User: Which surface of the target does this nanobody cover? The target is the excreted virulence factor EspC from Cellulomonas sp. SLBN-39.

Target sequence: MVSTPSTHPPDSSEAFERLLEDRGRALDAAGDTDGAGGLSSVRGLIWYAKGHEGVISATRAYTFASHRAEAYEQEADLYAHAGDVAREQVARRAAAAIRDVMAEGLGG

Starting nanobody: EVQLVESGGGLVQAGESLRLSCAASGSIRRIHFVGWYRQPPGKQREGVAAILDLREPLYAESVKGRFAISKANAKNTVYLQMNSLRPEDTAVYYCKVMAGGSDYWGQGTQVTVSS

Backbone model:
């Protein structure tokens, strides 16, 4: 039995995917390719999962996004300890973009 | 203008191995996602293997233990090692890369496994 705890828009990841895509294009157009790249990594994971499962839930897609943001933040902390400011900032912008889009989608 | 070029496909017998390569024809910014996908005859495209930043590779259940995805960052090249091939692995194989807000697809390479 599929558990559907959400009481929001349709359970599929489709609305979140559109938000990720729209914001990624906006970030890239504004010159924030690091943020756009972060959103692309989430879209890629969702797309890969859909290739196996067909449709995935919005909850599962947000879980992917949360895990990606955490991974980028952990990477950024490692770069900061190594004194690699450039790579640290890339990872932090990627994570921030993911978290901003997640917050926007959940605020609906 | 970046293009991905897959290579290494061909006709092989069941039980044999192939190594697919996917190389960028230009400069690609930081890669955030790499995936291999396949389209079997008459079927929808399906995911085979993927690498994400900072994570262990992901594999379709049907290929676990037989296929291995890897990348050589210095060469902007992605590989798919396919061992113990079976007729059901017959498909056009594509690589996909997401980098710098852009998506890139290769043209595909045919893999045919005869019994």
């Amino acid at each position: 039995m599929v558990s559907t705890p959400s009481t929001h828009p349709p359970d599929s990841s489709e609305a979140f995917e559109r938000l990720l895509e729209d914001r990624g294009r906006a970030l890239d157009a504004a010159g924030d390719t690091d943020g756009a790249g972060g959103l692309s990594s989430v879209r890629g994971l969702i797309w890969y999962a859909k290739g196996h499962e067909g449709v995935i839930s919005a909850t599962r897609a947000y879980t992917f996004a949360s895990h990606r943001a955490e991974a980028y933040e952990q990477e950024a902390d490692l770069y900061a300890h190594a004194g690699d400011v450039a790579r640290e900032q890339v990872a932090r912008r990627a994570a921030a973009a993911i978290r901003d889009v997640m917050a926007e989608g959940l605020g609906g | 203008e970046v293009q991905l070029v897959e290579s290494g496909g061909g006709l092989v017998q069941a039980g044999e191995s192939l190594r697919l390569s996917c190389a960028a024809s230009g400069s690609i910014r930081r890669i955030h996602f790499v995936g291999w996908y396949r389209q079997p005859p008459g079927k929808q495209r399906e995911g085979v293997a993927a690498i994400l930043d900072l994570r262990e590779p992901l594999y379709a259940e049907s290929v676990k233990g037989r296929f291995a995805i890897s990348k050589a960052n210095a060469k902007n090249t992605v590989y798919l090692q396919m061992n113990s091939l079976r007729p059901e692995d017959t498909a056009v194989y594509y690589c996909k890369v997401m980098a710098g807000g852009s998506d890139y697809w290769g043209q595909g390479t045919q893999v045919t496994v005869s019994s």

Expert: It covers a helical face. The target's Gly44, Leu45, Trp47 and Tyr48 form a largely nonpolar patch, met by the binder's CDR loops and framework. CDR2 also reaches target Arg68, Tyr72 and Glu75, while CDR3 reaches target Arg43. Numbering is sequential along each chain, with no antibody scheme. All structures here are models, so every effect on binding is computed rather than measured.

User: Call the best design so far the parent sequence. What does the binder mutation Met98Leu do to it?

Expert: Met98Leu gives a predicted loss. In CDR3, methionine rests against target Arg43 and Gly44, whereas the leucine variant cannot be placed reliably. A flexible, unbranched chain may fit this spot better than a branched one.

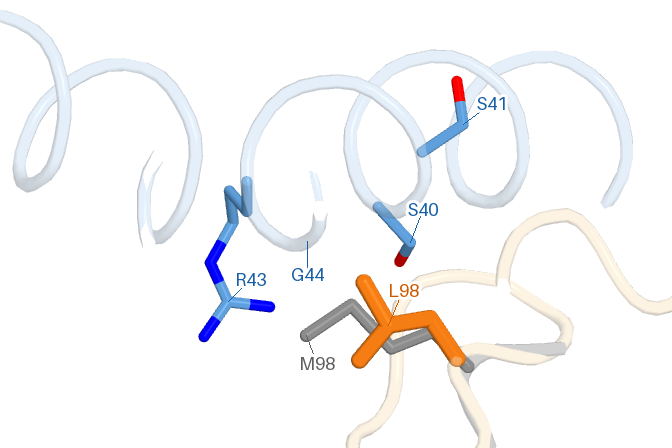
Met98Leu, overlaid on the parent's pose, with the old side chain gray, the new one orange, and target residues including Arg43 and Gly44 blue. Dashes in these pictures mark polar contacts in a single prediction; the description keeps to bonds found in a majority of the models.

User: What about Gly101Gln, also in CDR3?

Expert: The result is a predicted loss. Glycine only grazes target Ala36 and Ser40, and with glutamine no dependable binding arrangement emerges. There may be too little room for a long side chain.

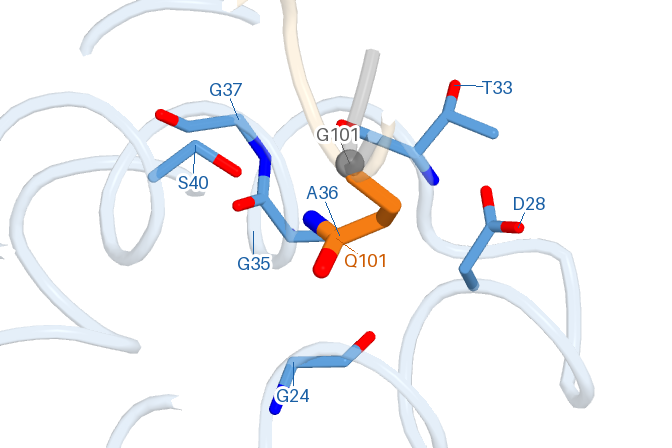
Gly101Gln, superimposed on the parent's pose, near target Asp28, Ala36 and Ser40.

User: How do Arg30Lys, Arg55Ile and Leu58Met fare together?

Expert: They bring a predicted gain, and this variant becomes the parent sequence. CDR1 position 30 only brushes target Val90 with either residue. In CDR2, Ile55 removes a positive charge close to target Arg68, and Met58 keeps leucine's contact with target Tyr48 while adding Leu45. Binder Leu52 also picks up target Ser41. Less repulsion and fuller packing are plausible reasons, but no single mutation can be credited.

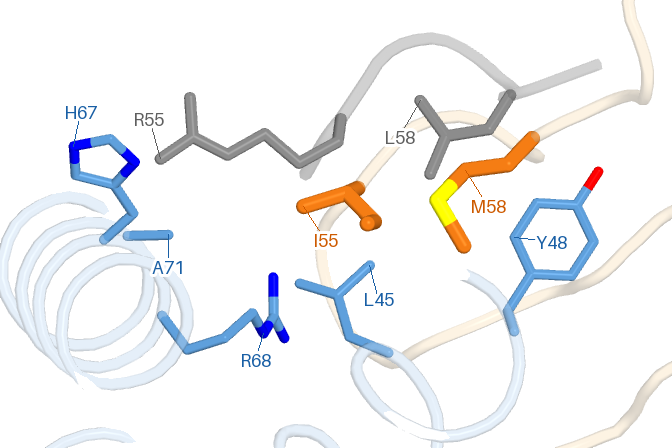
Leu58Met and Arg55Ile with target Leu45, Tyr48 and Arg68.

User: And Asp53His, Leu54Ile and Tyr59Trp in CDR2?

Expert: That combination is a predicted loss. His53 keeps the hydrogen bond to target Tyr72 and reaches Gly37, but lacks aspartate's backbone hydrogen bond with target Arg68. Ile54 retains target Tyr72 but loses Glu75, and Trp59 gives up a backbone hydrogen bond with target Tyr48. The missing bonds may matter, though the mutations' effects cannot be separated.

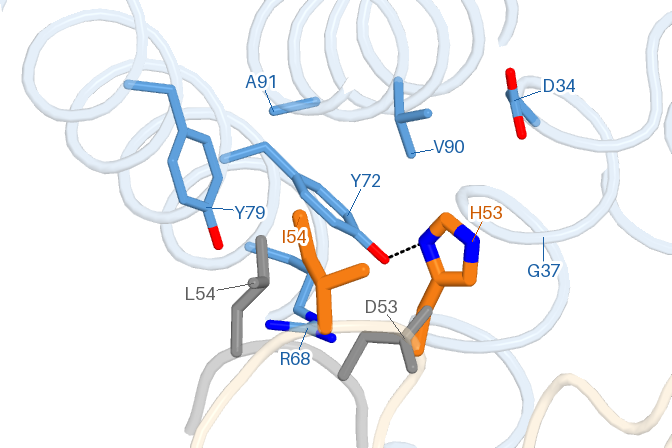
Asp53His and Leu54Ile with target Gly37, Arg68 and Tyr72.

User: What happens with Gly101Ser?

Expert: Predicted binding is essentially unchanged, so the parent sequence keeps glycine. That glycine now skims target Arg25 and Asp28, while serine sits against both and hydrogen-bonds to Asp28. Binder Leu52 also meets target Arg68, and binder Gly100 forms a backbone hydrogen bond with target Ser40. These added contacts leave the flat outcome unexplained.

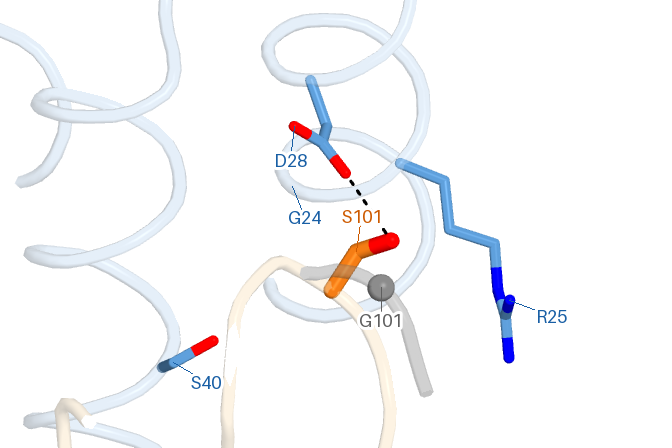
Gly101Ser beside target Arg25, Asp28 and Ser40.

User: And Gly101Leu at the same position?

Expert: Gly101Leu causes a large predicted loss. Glycine's light contact with target Arg25 and Asp28 gives way to an uncertain placement of the whole binder. Taken with glutamine and serine, this suggests that only small residues fit, and that a greasy one is especially unwelcome beside these charges.

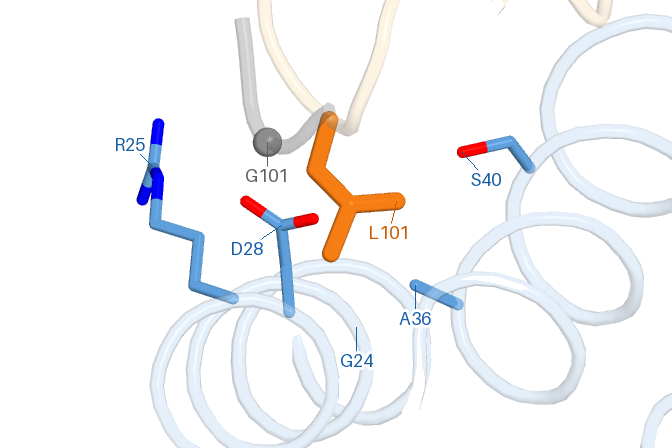
Gly101Leu, laid over the parent's pose, with target Arg25 and Asp28.

User: What does Asp53Gln do?

Expert: It leads to a predicted loss. Glutamine preserves the backbone hydrogen bond with target Arg68 but loses both the hydrogen bond and the packing with target Tyr72. The shorter aspartate probably holds its oxygens at a better distance from that tyrosine.

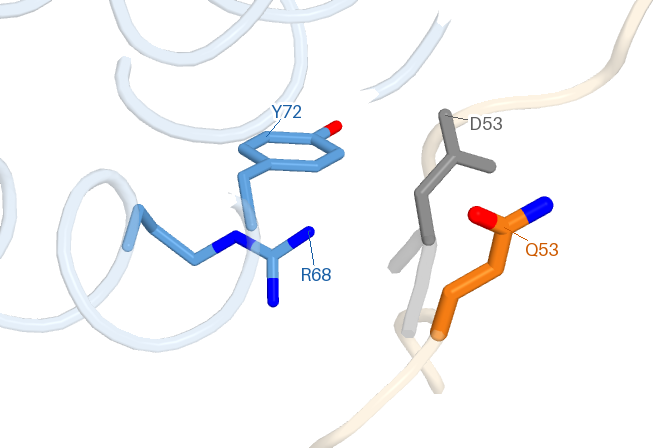
Asp53Gln with target Arg68 and Tyr72.

User: How does Asp103Tyr compare with the parent sequence?

Expert: It shows a large predicted loss. This CDR3 aspartate forms a salt bridge with target Arg43, and the tyrosine variant has no well-defined position on the target. A bulky, neutral ring cannot replace the charge pair, which likely helps anchor the loop.

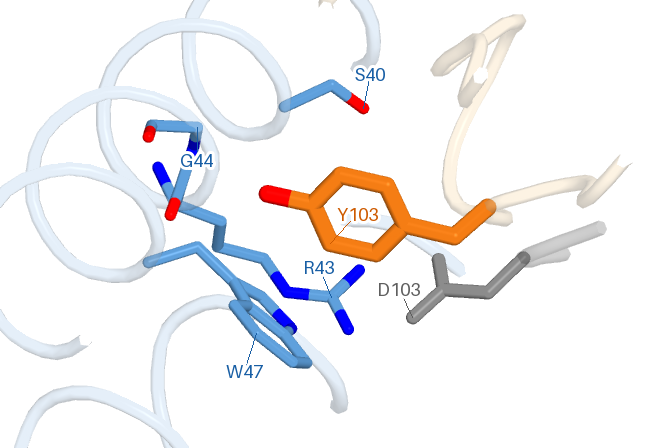
Asp103Tyr with target Arg43 and Trp47.

User: Back in CDR2, what about Asp53Ile?

Expert: A predicted loss follows. Aspartate bonds with target Arg68 and Tyr72, whereas the isoleucine model is too uncertain to assign contacts. Isoleucine's side chain cannot form hydrogen bonds, which probably counts against it at this polar site.

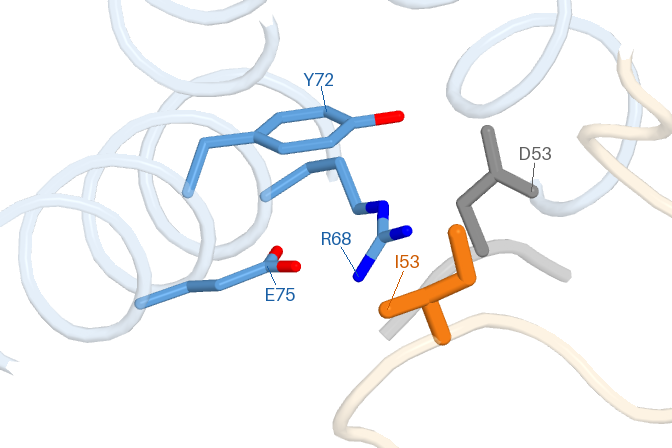
Asp53Ile near target Arg68, Tyr72 and Glu75.

User: What comes of Ile55Lys?

Expert: Ile55Lys yields a predicted gain and joins the parent sequence. Isoleucine hardly reaches target Arg68, but lysine forms a salt bridge with target Glu75. The loop's other contacts shift too. Binder Asp53 trades its backbone hydrogen bond with target Arg68 for a salt bridge, and binder Glu56 pairs with the same arginine. Binder Leu54 leaves target Tyr72 and Glu75.

The new charge pairs seem to outweigh the lost packing. The starting arginine at position 55 is also positive, yet lies near target Arg68, so where the charge lands appears to matter.

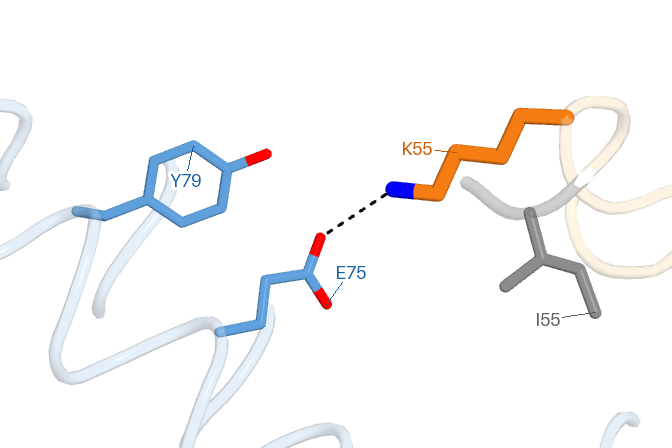
Ile55Lys with target Glu75 and Tyr79, the old binder overlaid on the new pose.

User: In CDR1, what does Arg29Tyr do?

Expert: It produces a predicted loss. In the parent sequence, Arg29 makes a salt bridge with target Asp28, while tyrosine finds no lasting contact. Removing the positive partner of that aspartate is the likely cost.

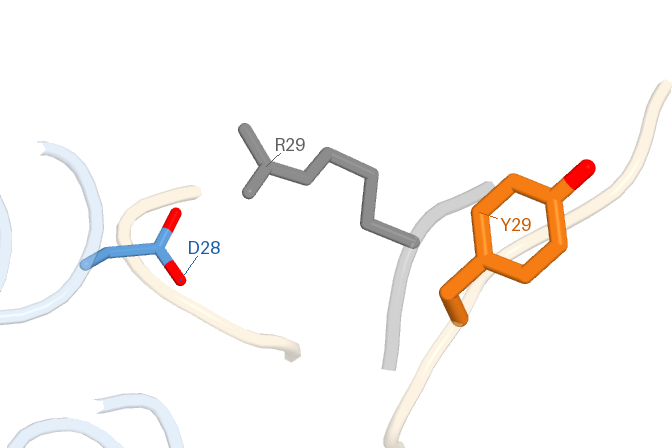
Arg29Tyr and target Asp28.

User: What about His32Tyr, Ala50Val and Asp53Asn together?

Expert: Together they give a large predicted loss. In CDR1, Tyr32 keeps histidine's contacts with target Gly37 and Ser40, adds Thr33 and Ala36, and hydrogen-bonds to Asp28. In CDR2, Val50 lies against target Tyr48 as alanine does. Asn53 still hydrogen-bonds to target Tyr72 and now leans on it, but loses the salt bridge with Arg68.

Elsewhere, binder Tyr59 gains a backbone hydrogen bond with target Tyr48, and binder Met98 loses target Gly44. Lost charge or added bulk could be responsible, but this variant isolates neither.

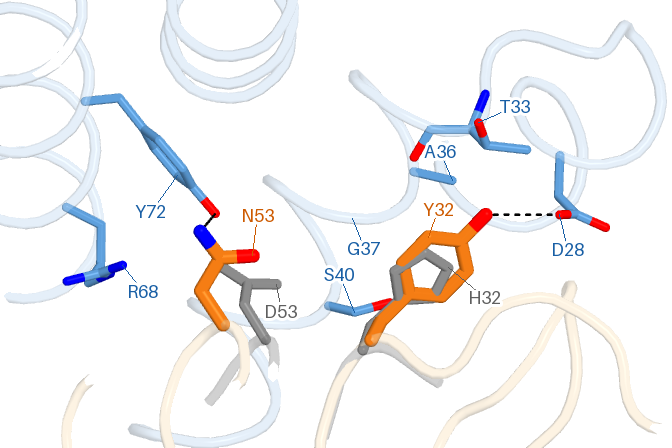
His32Tyr and Asp53Asn with target Asp28, Gly37, Arg68 and Tyr72.

User: How does Gly100Asp turn out?

Expert: The predicted loss is large. This CDR3 glycine sits just within reach of target Asp28, and the aspartate variant cannot be positioned with confidence. Two nearby negative charges may repel, or the loop may need glycine's backbone freedom.

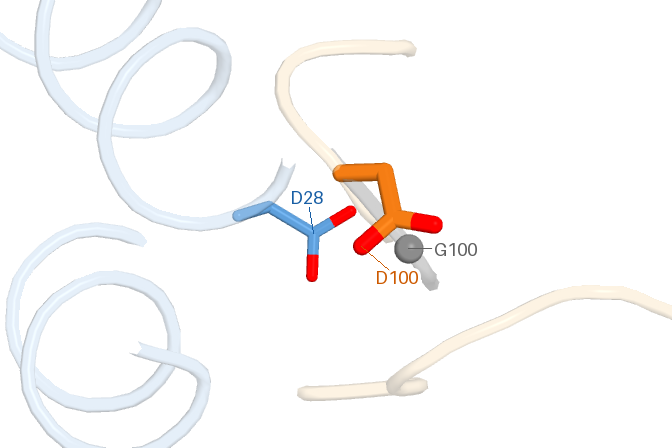
Gly100Asp, superimposed on the parent's pose, near target Asp28.

User: What does Gly101Ser do in the current parent sequence?

Expert: Here it gives a predicted gain and is carried forward. Serine again replaces glycine's faint contacts with packing against target Arg25 and Asp28 and a hydrogen bond to Asp28. The parent sequence differs from the earlier one only by Lys55, so the benefit may depend on that background, though the local contacts do not show why.

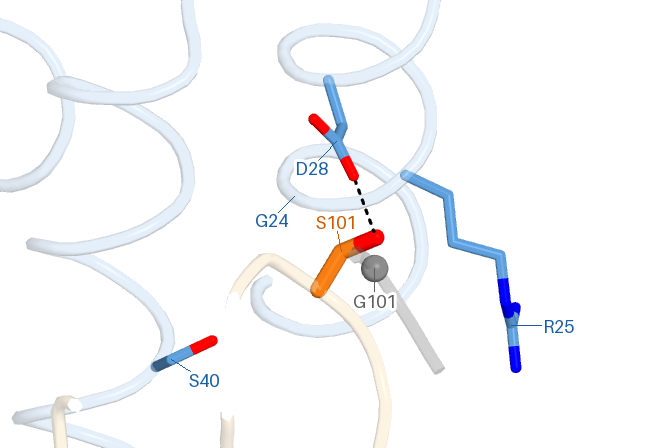
Gly101Ser with target Gly24, Arg25 and Asp28.

User: And Leu52Ile in CDR2?

Expert: The prediction is about level, and leucine stays. Isoleucine holds on to target Leu45 and Arg68 but loses Ser41, while binder Trp105 gains contact with target Trp47. These similarly sized nonpolar residues seem to serve about equally well.

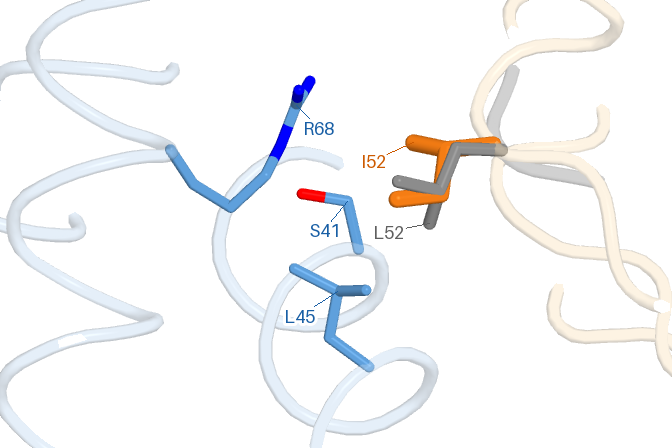
Leu52Ile among target Ser41, Leu45 and Arg68.

User: What is the effect of His32Asn?

Expert: His32Asn earns a predicted gain and enters the parent sequence. Asparagine stays against target Gly37 but drops histidine's contact with Ser40. Meanwhile, binder Asp53 settles against target Tyr72, and binder Ser101 adds a backbone hydrogen bond with target Asp28. A smaller residue may let the neighboring loops sit closer.

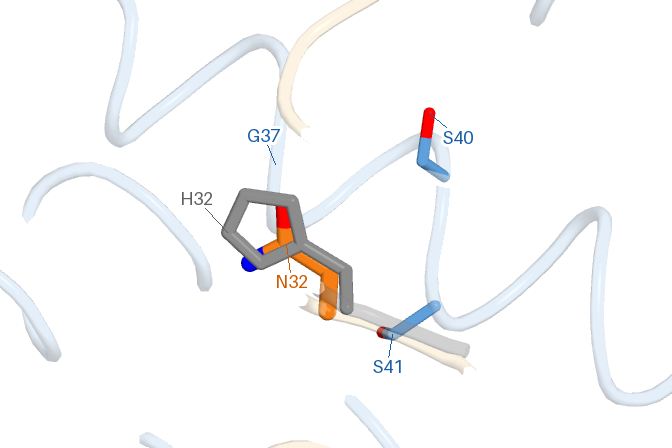
His32Asn with target Gly37, Ser40 and Ser41.

User: What about Met98Gln?

Expert: It brings a large predicted loss. Methionine lies across target Ser40, Arg43 and Gly44, and the glutamine variant has no trustworthy placement. Glutamine is similar in length but polar, while leucine is nonpolar but branched, so the site appears to favor both methionine's shape and its chemistry.

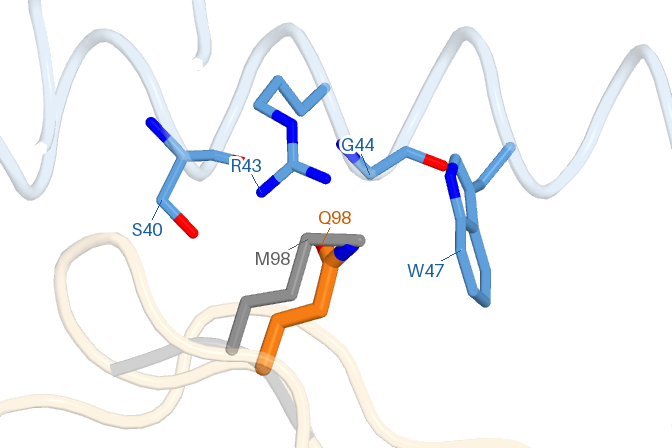
Met98Gln with target Ser40, Arg43 and Gly44.

User: Which design comes out best overall?

Expert: The best carries Arg30Lys, His32Asn, Arg55Lys, Leu58Met and Gly101Ser. It shows a large predicted gain over the start, and its interface is modeled with confidence.

Its sequence is: EVQLVESGGGLVQAGESLRLSCAASGSIRKINFVGWYRQPPGKQREGVAAILDLKEPMYAESVKGRFAISKANAKNTVYLQMNSLRPEDTAVYYCKVMAGSSDYWGQGTQVTVSS

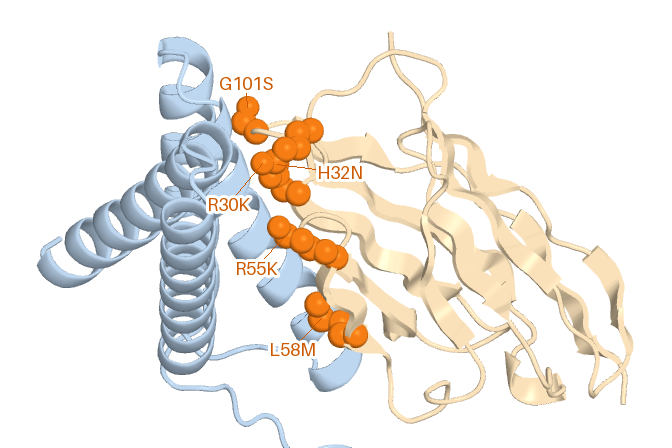
The whole final complex, with the target pale blue, the binder pale orange, and side chains that differ from the start as orange spheres.

User: So what does this target want from a binder?

Expert: The predictions favor a nonpolar center surrounded by matched charges. Binder Phe33, Tyr37, Ala50, Met58 and Lys96 cover the patch around target Trp47 and Tyr48, and binder Val48 and Ala60 make backbone hydrogen bonds with Tyr48, although none of these positions is varied alone. Methionine is preferred at binder position 98, over target Gly44, while position 52 accepts leucine or isoleucine.

Around that center, the models favor acidic binder residues facing the target's arginines: Asp103 for Arg43, and Asp53, joined by Glu56, for Arg68. Binder Asp53 also hydrogen-bonds to target Tyr72. Basic residues suit the target's acids, with binder Arg29 meeting Asp28 and binder Lys55 meeting Glu75 while hydrogen-bonding to target Tyr79. Compact residues are favored at binder positions 32, 100 and 101, namely asparagine, glycine and serine.

The predictions argue against removing the charges at binder positions 29, 53 and 103, replacing Met98 with leucine or glutamine, putting aspartate at 100, or adding a long side chain at 101. Extra contacts alone do not ensure a predicted gain.